# Shaping a nanobody against an acyl carrier protein

A glutamate on one helix of the target, an acyl carrier protein from Actinomycetes, hydrogen-bonds to a run of backbone in the starting nanobody's CDR2 loop. Every structure and binding effect here comes from computation, not measurement.

Target sequence: MPAADPSLSTRLRGMSAGERERLLLDVVTECTSSVLGYHDPAELEPDLTFPEAGVDSLTATEIRGRIAARIGVPVPRARFDAGTTLAEAAVILAALVAEAHEASDV

Starting nanobody, the first working design: QVQLQESGGGLVQAGGSLRLSCAASGSILSGTLMGWYRQAPGKQRELVAVILDSGTAYADSVKGRFTISRDNAKNTVYLQMDSLRPEDTAVYYCNAFDFQSGLETYWGQGTQVTVSS

Modelled complex:
Amino acid sequence: MPAADPSLSTRLRGMSAGERERLLLDVVTECTSSVLGYHDPAELEPDLTFPEAGVDSLTATEIRGRIAARIGVPVPRARFDAGTTLAEAAVILAALVAEAHEASDV
Amino acid sequence: QVQLQESGGGLVQAGGSLRLSCAASGSILSGTLMGWYRQAPGKQRELVAVILDSGTAYADSVKGRFTISRDNAKNTVYLQMDSLRPEDTAVYYCNAFDFQSGLETYWGQGTQVTVSS
Repeated sequence: MPAADPSLSTRLRGMSAGERERLLLDVVTECTSSVLGYHDPAELEPDLTFPEAGVDSLTATEIRGRIAARIGVPVPRARFDAGTTLAEAAVILAALVAEAHEASDV
Repeated sequence: QVQLQESGGGLVQAGGSLRLSCAASGSILSGTLMGWYRQAPGKQRELVAVILDSGTAYADSVKGRFTISRDNAKNTVYLQMDSLRPEDTAVYYCNAFDFQSGLETYWGQGTQVTVSS
């Protein structure tokens, strides 16, 4: 069982759309900065691509694993590419959560 | 509660453009994730584009060619499709996911896009 934030879905419900984008961007930024060893996560501008931030194939795998643990759903490699920015990744996470919820209803 | 109606599909030559619209009827709640998916014959449904508040994401195959936007005053989401290719031929479905109330997913009935070579 991943160590997901057990209140993430509850926190998302209580937020405006802008706050959700910010929460999901914070998850991406924190996981990325932690894996890459950034001193201040604010150094990771939202419009950076993952390679521009210094992510390679090994660290990308680690980052996706940490994100998946935080959001409680899988984060497939296929949903990201070299042109994906941190901000875009946050929106992709919203879609992954939505898709996982729909799948569990079926 | 939300009903979605797509429009704007049709037949177009490769290199052409189309603009899809998804009009929502009923109450659209703040925080709804809106998007477009497509399904070609014999293939699985795939994500094309999504928009949350102002942030967007696109499938790799459409980046730089398609643009999603939303007009909250009209309760409408658009997909501008430029530089169309035969591979874009599919039924395009509008989708809404409401994070705030019952975590409900809404689908439109779909609109056909056919791109001839």

Numbering is sequential along each chain. Replacements are always in the nanobody, and the residues they contact are the target's.

## Trial 1

Problem: Ser30 grazes target Ala17 and Arg20, Thr56 grazes Glu88 and Val91, and Thr105 rests on Glu102. What follows from serine 30 to asparagine, threonine 56 to asparagine and threonine 105 to valine?

Solution: Much weaker binding is predicted. No reliable pose emerges, leaving the cause unclear.

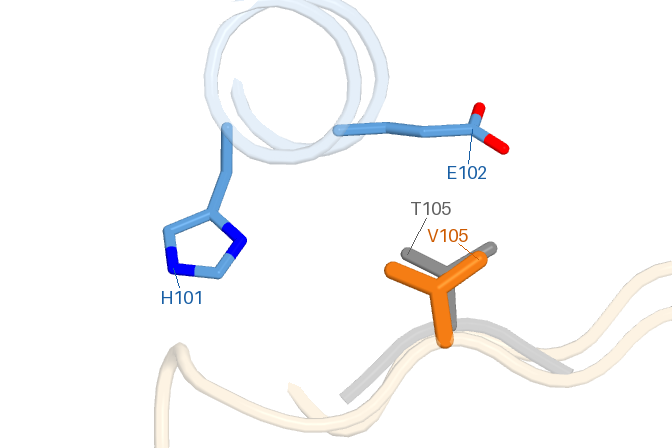
Threonine 105 to valine, overlaid on the earlier pose near His101 and Glu102, with the old side chain gray, the new orange and target residues blue. In every panel, a dashed line is a polar contact in that particular model; the text follows the consensus of the predictions, so the two can differ.

## Trial 2

Problem: Gly31, Gln100 and Leu103 hydrogen-bond to target Arg20, Met15 and His101, respectively, while Ser101 lacks steady contact. What about glycine 31 to asparagine, glutamine 100 to threonine, serine 101 to glycine and leucine 103 to proline?

Solution: The set is predicted to be very damaging, and its placement is uncertain. Proline may distort CDR3.

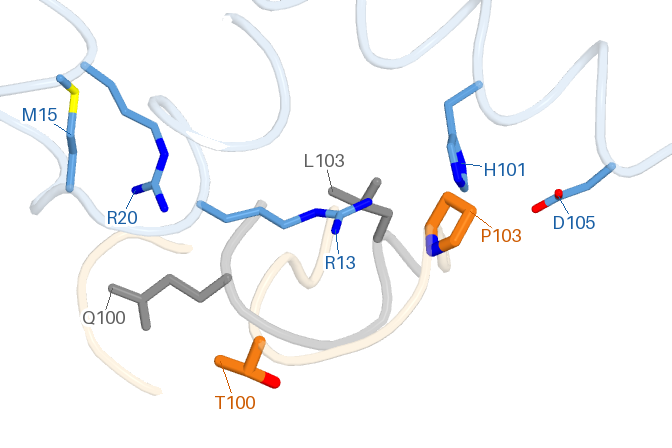
Leucine 103 to proline and glutamine 100 to threonine, overlaid near target Arg13, Met15 and His101.

## Trial 3

Problem: Gly31's backbone bonds to target Arg20, Glu104 has no steady partner, and Thr105 touches Glu102. How do glycine 31 to aspartate, glutamate 104 to threonine and threonine 105 to asparagine fare?

Solution: They are predicted to be advantageous and enter the working design. Asp31 keeps the backbone bond, Thr104 stays free, and Asn105 hydrogen-bonds to target Ala98's backbone. That bond may help offset nanobody Leu103 losing its Arg13 contact and His101 bond, though no replacement is tested alone.

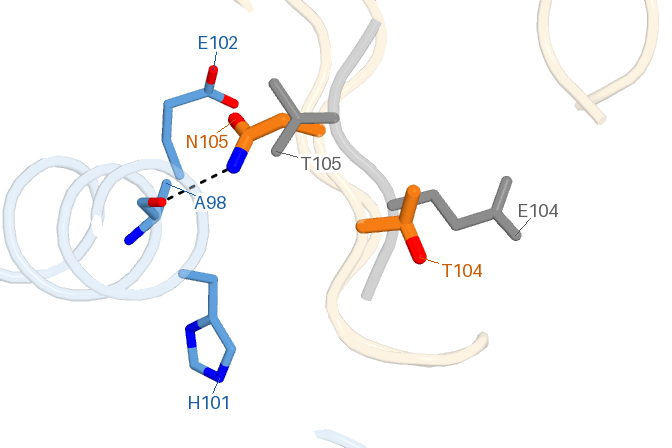
Threonine 105 to asparagine and glutamate 104 to threonine beside target Ala98, His101 and Glu102.

## Trial 4

Problem: Val50 touches target Ala95, Asp53 meets Ala17, Gly18 and Glu21, and Asn105 bonds to Ala98. What comes of valine 50 to leucine, aspartate 53 to glutamate and asparagine 105 to glutamine?

Solution: By the model, this variant is far less likely to bind. It finds no convincing pose, perhaps because longer side chains crowd the interface.

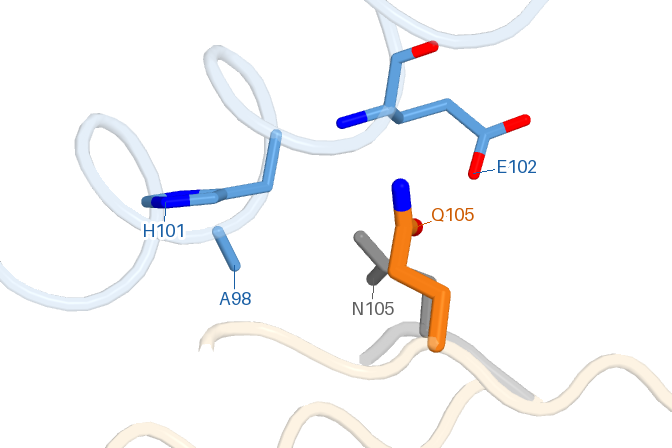
Asparagine 105 to glutamine, overlaid near target Ala98 and Glu102.

## Trial 5

Problem: Leu52 and Asp53 lie against target Ala17 and Glu21, Tyr58 brushes Glu88, and Phe99 covers Leu12 and Arg20. What about leucine 52 to phenylalanine, aspartate 53 to alanine, tyrosine 58 to arginine and phenylalanine 99 to leucine?

Solution: Predicted binding is much worse, with no dependable placement. Resizing two hydrophobic contacts may spoil the fit.

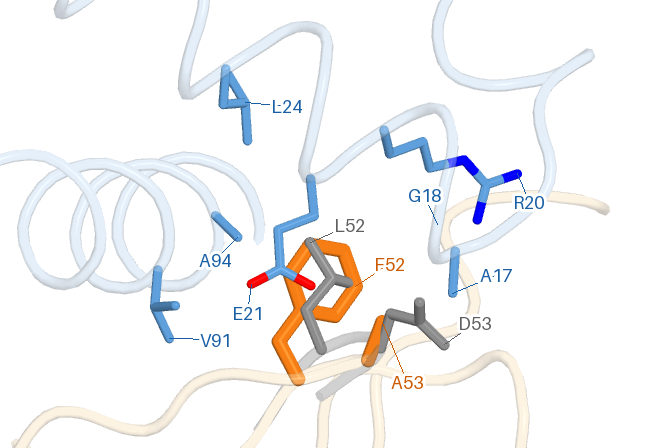
Leucine 52 to phenylalanine and aspartate 53 to alanine near target Ala17, Arg20 and Glu21.

## Trial 6

Problem: Leu33 covers target Ala94 and Ala95, Phe99 meets Leu12 and Arg20, and Asn105 bonds to Ala98. What follows from leucine 33 to isoleucine, phenylalanine 99 to leucine and asparagine 105 to aspartate?

Solution: The model predicts heavy damage and cannot settle on a pose. Aspartate lacks asparagine's hydrogen-bond donor and could repel target Glu102.

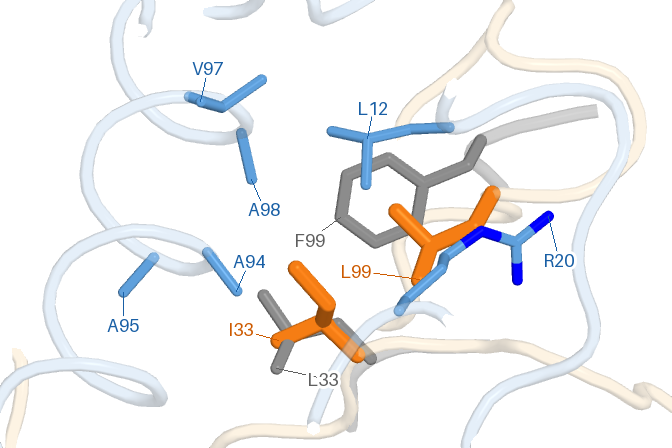
Phenylalanine 99 to leucine and leucine 33 to isoleucine, overlaid near target Leu12, Arg20 and Ala94.

## Trial 7

Problem: Asp31, Gly55 and Asn105 bond to target Arg20, Glu21 and Ala98, respectively; Leu33 covers Ala94 and Ala95. How do aspartate 31 to valine, leucine 33 to threonine, glycine 55 to lysine and asparagine 105 to glutamine fare?

Solution: They are predicted to weaken binding sharply. Without a trustworthy pose, no culprit stands out.

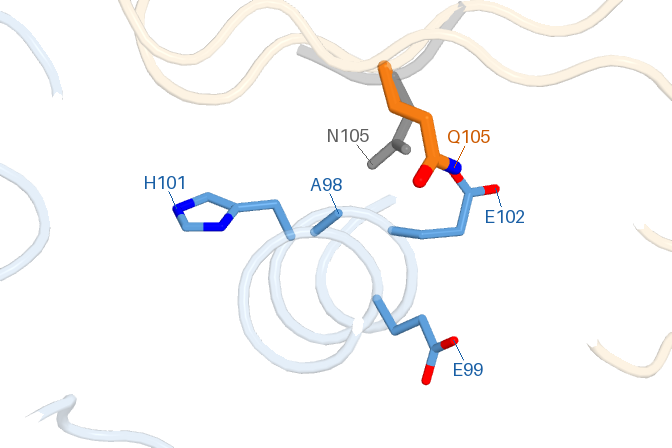
Asparagine 105 to glutamine, overlaid near target Ala98, Glu99 and Glu102.

## Trial 8

Problem: Asp53 and Gly55 make backbone bonds to target Glu21, and Phe97 lies on Ala98 and His101. What comes of aspartate 53 to glutamate, glycine 55 to threonine and phenylalanine 97 to serine?

Solution: Binding becomes far less likely, by the model, and the pose is unresolved. Serine probably cannot replace the ring's packing.

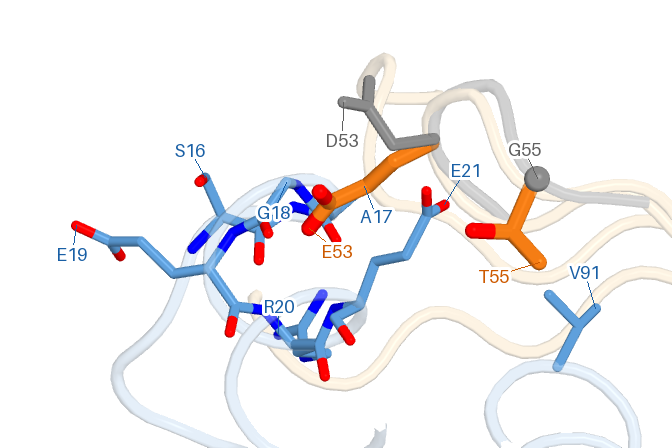
Aspartate 53 to glutamate and glycine 55 to threonine, overlaid near target Ala17 and Glu21.

## Trial 9

Problem: Asp53 bonds to target Glu21 but shares its charge, Tyr58 brushes Glu88, Gln100 bonds to Arg13 and Met15, and Leu103 touches His101. What about aspartate 53 to glycine, tyrosine 58 to arginine, glutamine 100 to serine and leucine 103 to alanine?

Solution: This variant is predicted to bind more tightly and becomes the working design. Gly53 and Ser100 only skim the target, Arg58 has no steady contact, and Ala103 still touches His101. Relieving repulsion with Glu21 may outweigh the lost bonds, although trial 5 suggests that removing this charge is no guarantee.

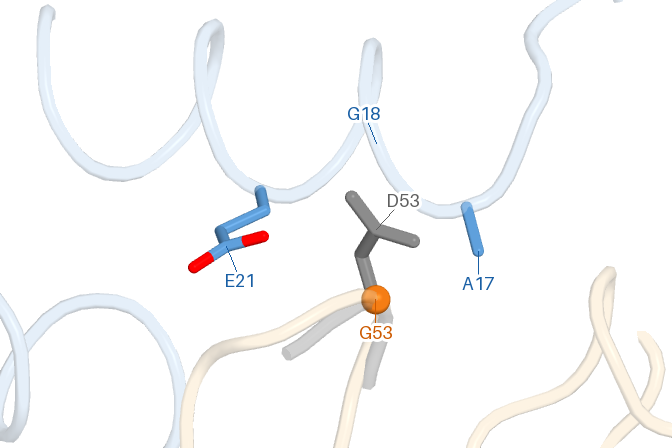
Aspartate 53 to glycine beside target Ala17, Gly18 and Glu21.

## Trial 10

Problem: Asp31 and Ser54 bond to target Arg20 and Glu21, Phe97 covers Ala98 and His101, and Phe99 meets Leu12, Arg20 and Ala94. What follows from aspartate 31 to tyrosine, serine 54 to asparagine, phenylalanine 97 to asparagine and phenylalanine 99 to tryptophan?

Solution: The combination is predicted to bind far worse. No firm pose appears, possibly because both packing rings change.

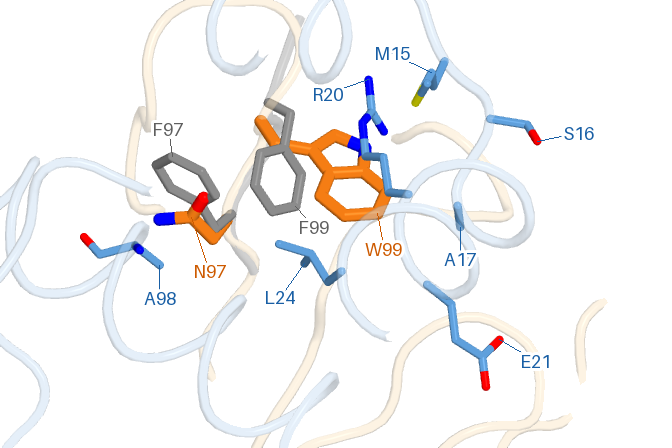
Phenylalanine 99 to tryptophan and phenylalanine 97 to asparagine, overlaid near target Arg20 and Ala98.

## Trial 11

Problem: Val50 and Ala57 touch target Val91, Phe99 reaches Leu12, and Asn105 bonds to Ala98. How do valine 50 to methionine, alanine 57 to tryptophan, phenylalanine 99 to proline and asparagine 105 to histidine fare?

Solution: They are predicted to be severely damaging. The nanobody relocates: Met50 meets target Asp47, Trp57 meets Leu25 and Pro46, Pro99 bonds to Arg79, and His105 to Glu88. Tryptophan may be too bulky for alanine's niche.

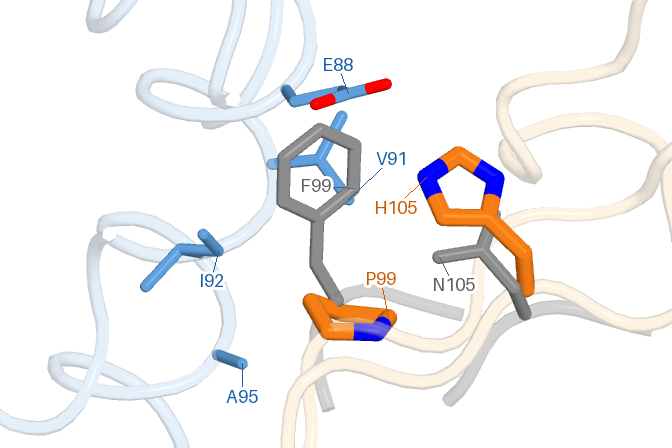
Phenylalanine 99 to proline and asparagine 105 to histidine near target Glu88 and Val91, with the old binder laid onto the new pose.

## Trial 12

Problem: Ser30 skims target Ala17, Leu33 covers Ala94 and Ala95, Ser54 bonds to Glu21, and Ser100 brushes Arg13 and Arg20. What about serine 30 to valine, leucine 33 to phenylalanine, serine 54 to aspartate and serine 100 to leucine?

Solution: Far weaker binding is expected, with no credible pose. Asp54 could restore repulsion near target Glu21.

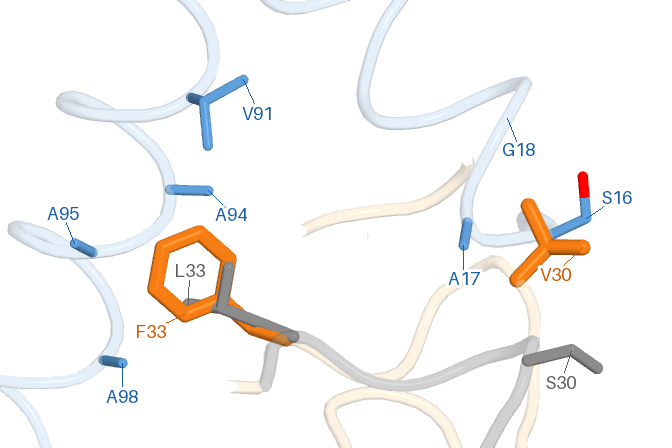
Leucine 33 to phenylalanine and serine 30 to valine, overlaid near target Ala17, Ala94 and Ala95.

## Trial 13

Problem: Ser54 and Gly55 bond to target Glu21, and Phe99 meets Leu12, Arg20 and Ala94. What comes of serine 54 to glycine, glycine 55 to threonine and phenylalanine 99 to asparagine?

Solution: The variant is predicted to bind much worse. Thr55 bonds to target Glu21 and Asn99 to the Leu12 and Gly14 backbones, but Gly54 disengages and nanobody Asp31 loses its Arg20 bond. The new polar contacts apparently cannot repay these losses and the missing ring.

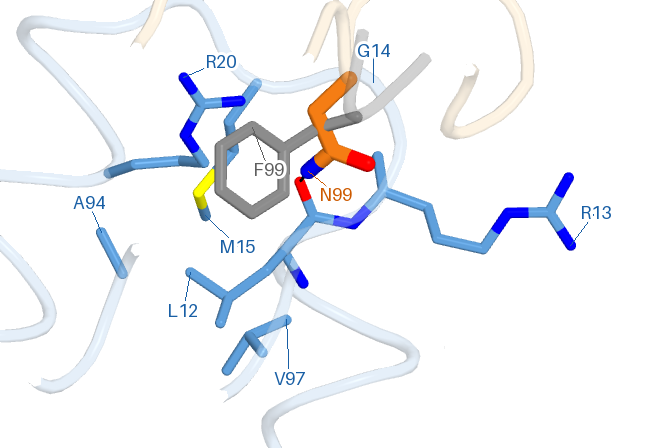
Phenylalanine 99 to asparagine beside target Leu12, Gly14 and Arg20.

## Trial 14

Problem: Leu52 rests on target Ala17, Arg20 and Glu21, Gly53 lies nearby, Gly55 bonds to Glu21, and Gly102 lacks steady contact. What follows from leucine 52 to glycine, glycine 53 to serine, glycine 55 to proline and glycine 102 to serine?

Solution: The model makes binding much less likely. Ser53 bonds to target Glu21 and Ser102 grazes Arg13, but Gly52 hardly touches, and nanobody Ser54 and Pro55 make no Glu21 bonds. Proline lacks a backbone NH, which probably contributes.

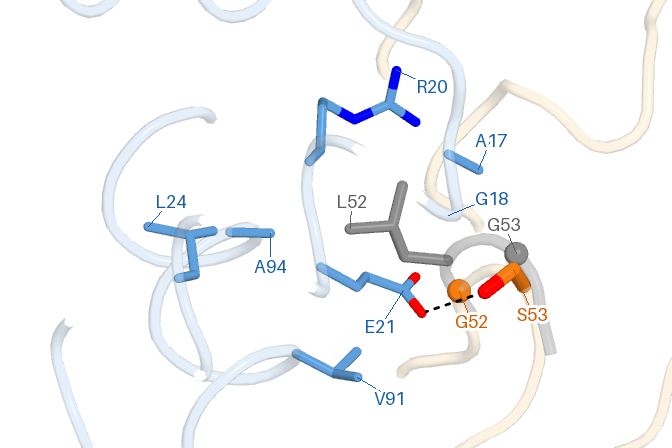
Leucine 52 to glycine and glycine 53 to serine near target Ala17, Arg20 and Glu21.

## Trial 15

Problem: Val50 touches target Val91, Thr56 grazes it, Ser54 bonds to Glu21, and Phe99 reaches Leu12. What about valine 50 to isoleucine, serine 54 to aspartate, threonine 56 to serine and phenylalanine 99 to alanine?

Solution: Binding is predicted to be weaker. The pose shifts, putting Ile50 on target Leu58, Thr61 and Glu62, and Ala99 on Ala69 and Arg70, with Asp54 and Ser56 unengaged. Losing the ring may loosen the original site.

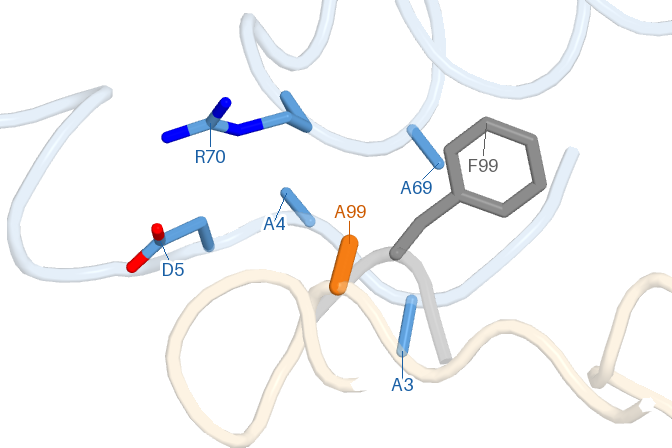
Phenylalanine 99 to alanine near target Ala69 and Arg70, with the old binder laid onto the new pose.

## Trial 16

Problem: Thr56 grazes target Glu88 and Val91, Phe97 covers Ala98 and His101, and Ser100 brushes Arg13 and Arg20. How do threonine 56 to methionine, phenylalanine 97 to histidine and serine 100 to isoleucine fare?

Solution: Substantial damage is predicted. All three keep their partners, and His97 adds a bond to target His101, while nanobody Leu52 loses Arg20. These contacts do not explain so large a drop.

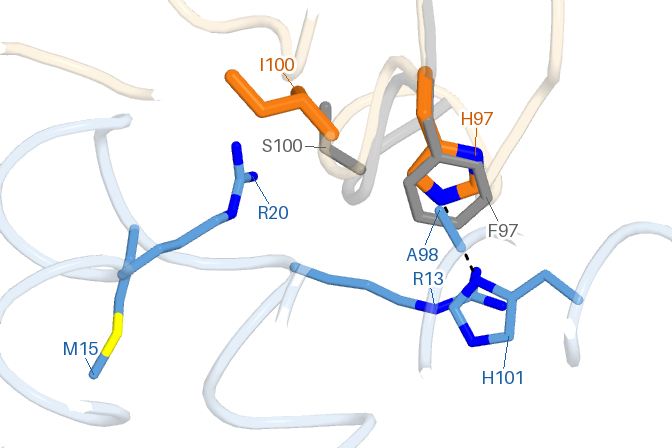
Phenylalanine 97 to histidine and serine 100 to isoleucine near target Arg13, Ala98 and His101.

## Trial 17

Problem: Ile51 skims target Val91, Leu52 rests on Ala17, Arg20 and Glu21, Ala57 meets Glu88, Val91 and Ile92, and Ser100 brushes Arg13. What comes of isoleucine 51 to valine, leucine 52 to alanine, alanine 57 to valine and serine 100 to proline?

Solution: The nanobody is predicted to bind far more weakly, and its position is uncertain. Ala52 may leave a gap where Val57 overfills.

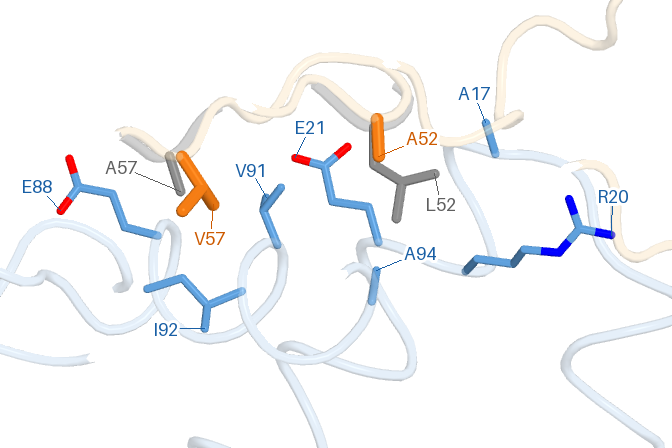
Alanine 57 to valine and leucine 52 to alanine, overlaid near target Arg20, Glu21 and Val91.

## What the target wants

The best design combines trials 3 and 9. It has a confidently modelled interface and is predicted to bind far better than the start.

Final nanobody: QVQLQESGGGLVQAGGSLRLSCAASGSILSDTLMGWYRQAPGKQRELVAVILGSGTARADSVKGRFTISRDNAKNTVYLQMDSLRPEDTAVYYCNAFDFSSGATNYWGQGTQVTVSS

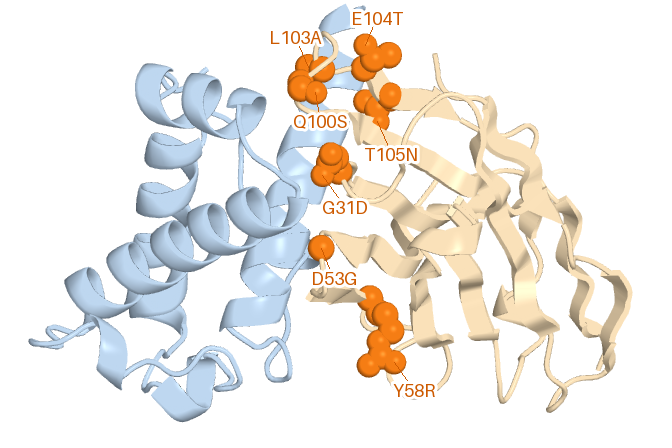
The final complex, with the target pale blue, the nanobody pale orange and changed side chains as orange spheres.

Because replacements come in groups, each preference is an inference. The predictions favor hydrophobic packing: nanobody Leu33 on target Ala94 and Ala95, Leu52 against Arg20 and Glu21, Phe97 on Ala98 and His101, and Phe99 on Leu12 and Arg20. Compact Val50 and Ala57 suit target Val91.

Among polar contacts, they favor backbone bonds from nanobody Asp31 to target Arg20 and from Ser54 and Gly55 to Glu21, plus Asn105's bond to Ala98. In the framework, never varied here, Tyr37 and Trp107 bond to target Glu99 and Glu102, and Lys63 pairs with Asp81 and Glu88.

The predictions argue against negative charge beside target Glu21, proline or bulk in the CDR2 turn, and trading either CDR3 phenylalanine for extra hydrogen bonds.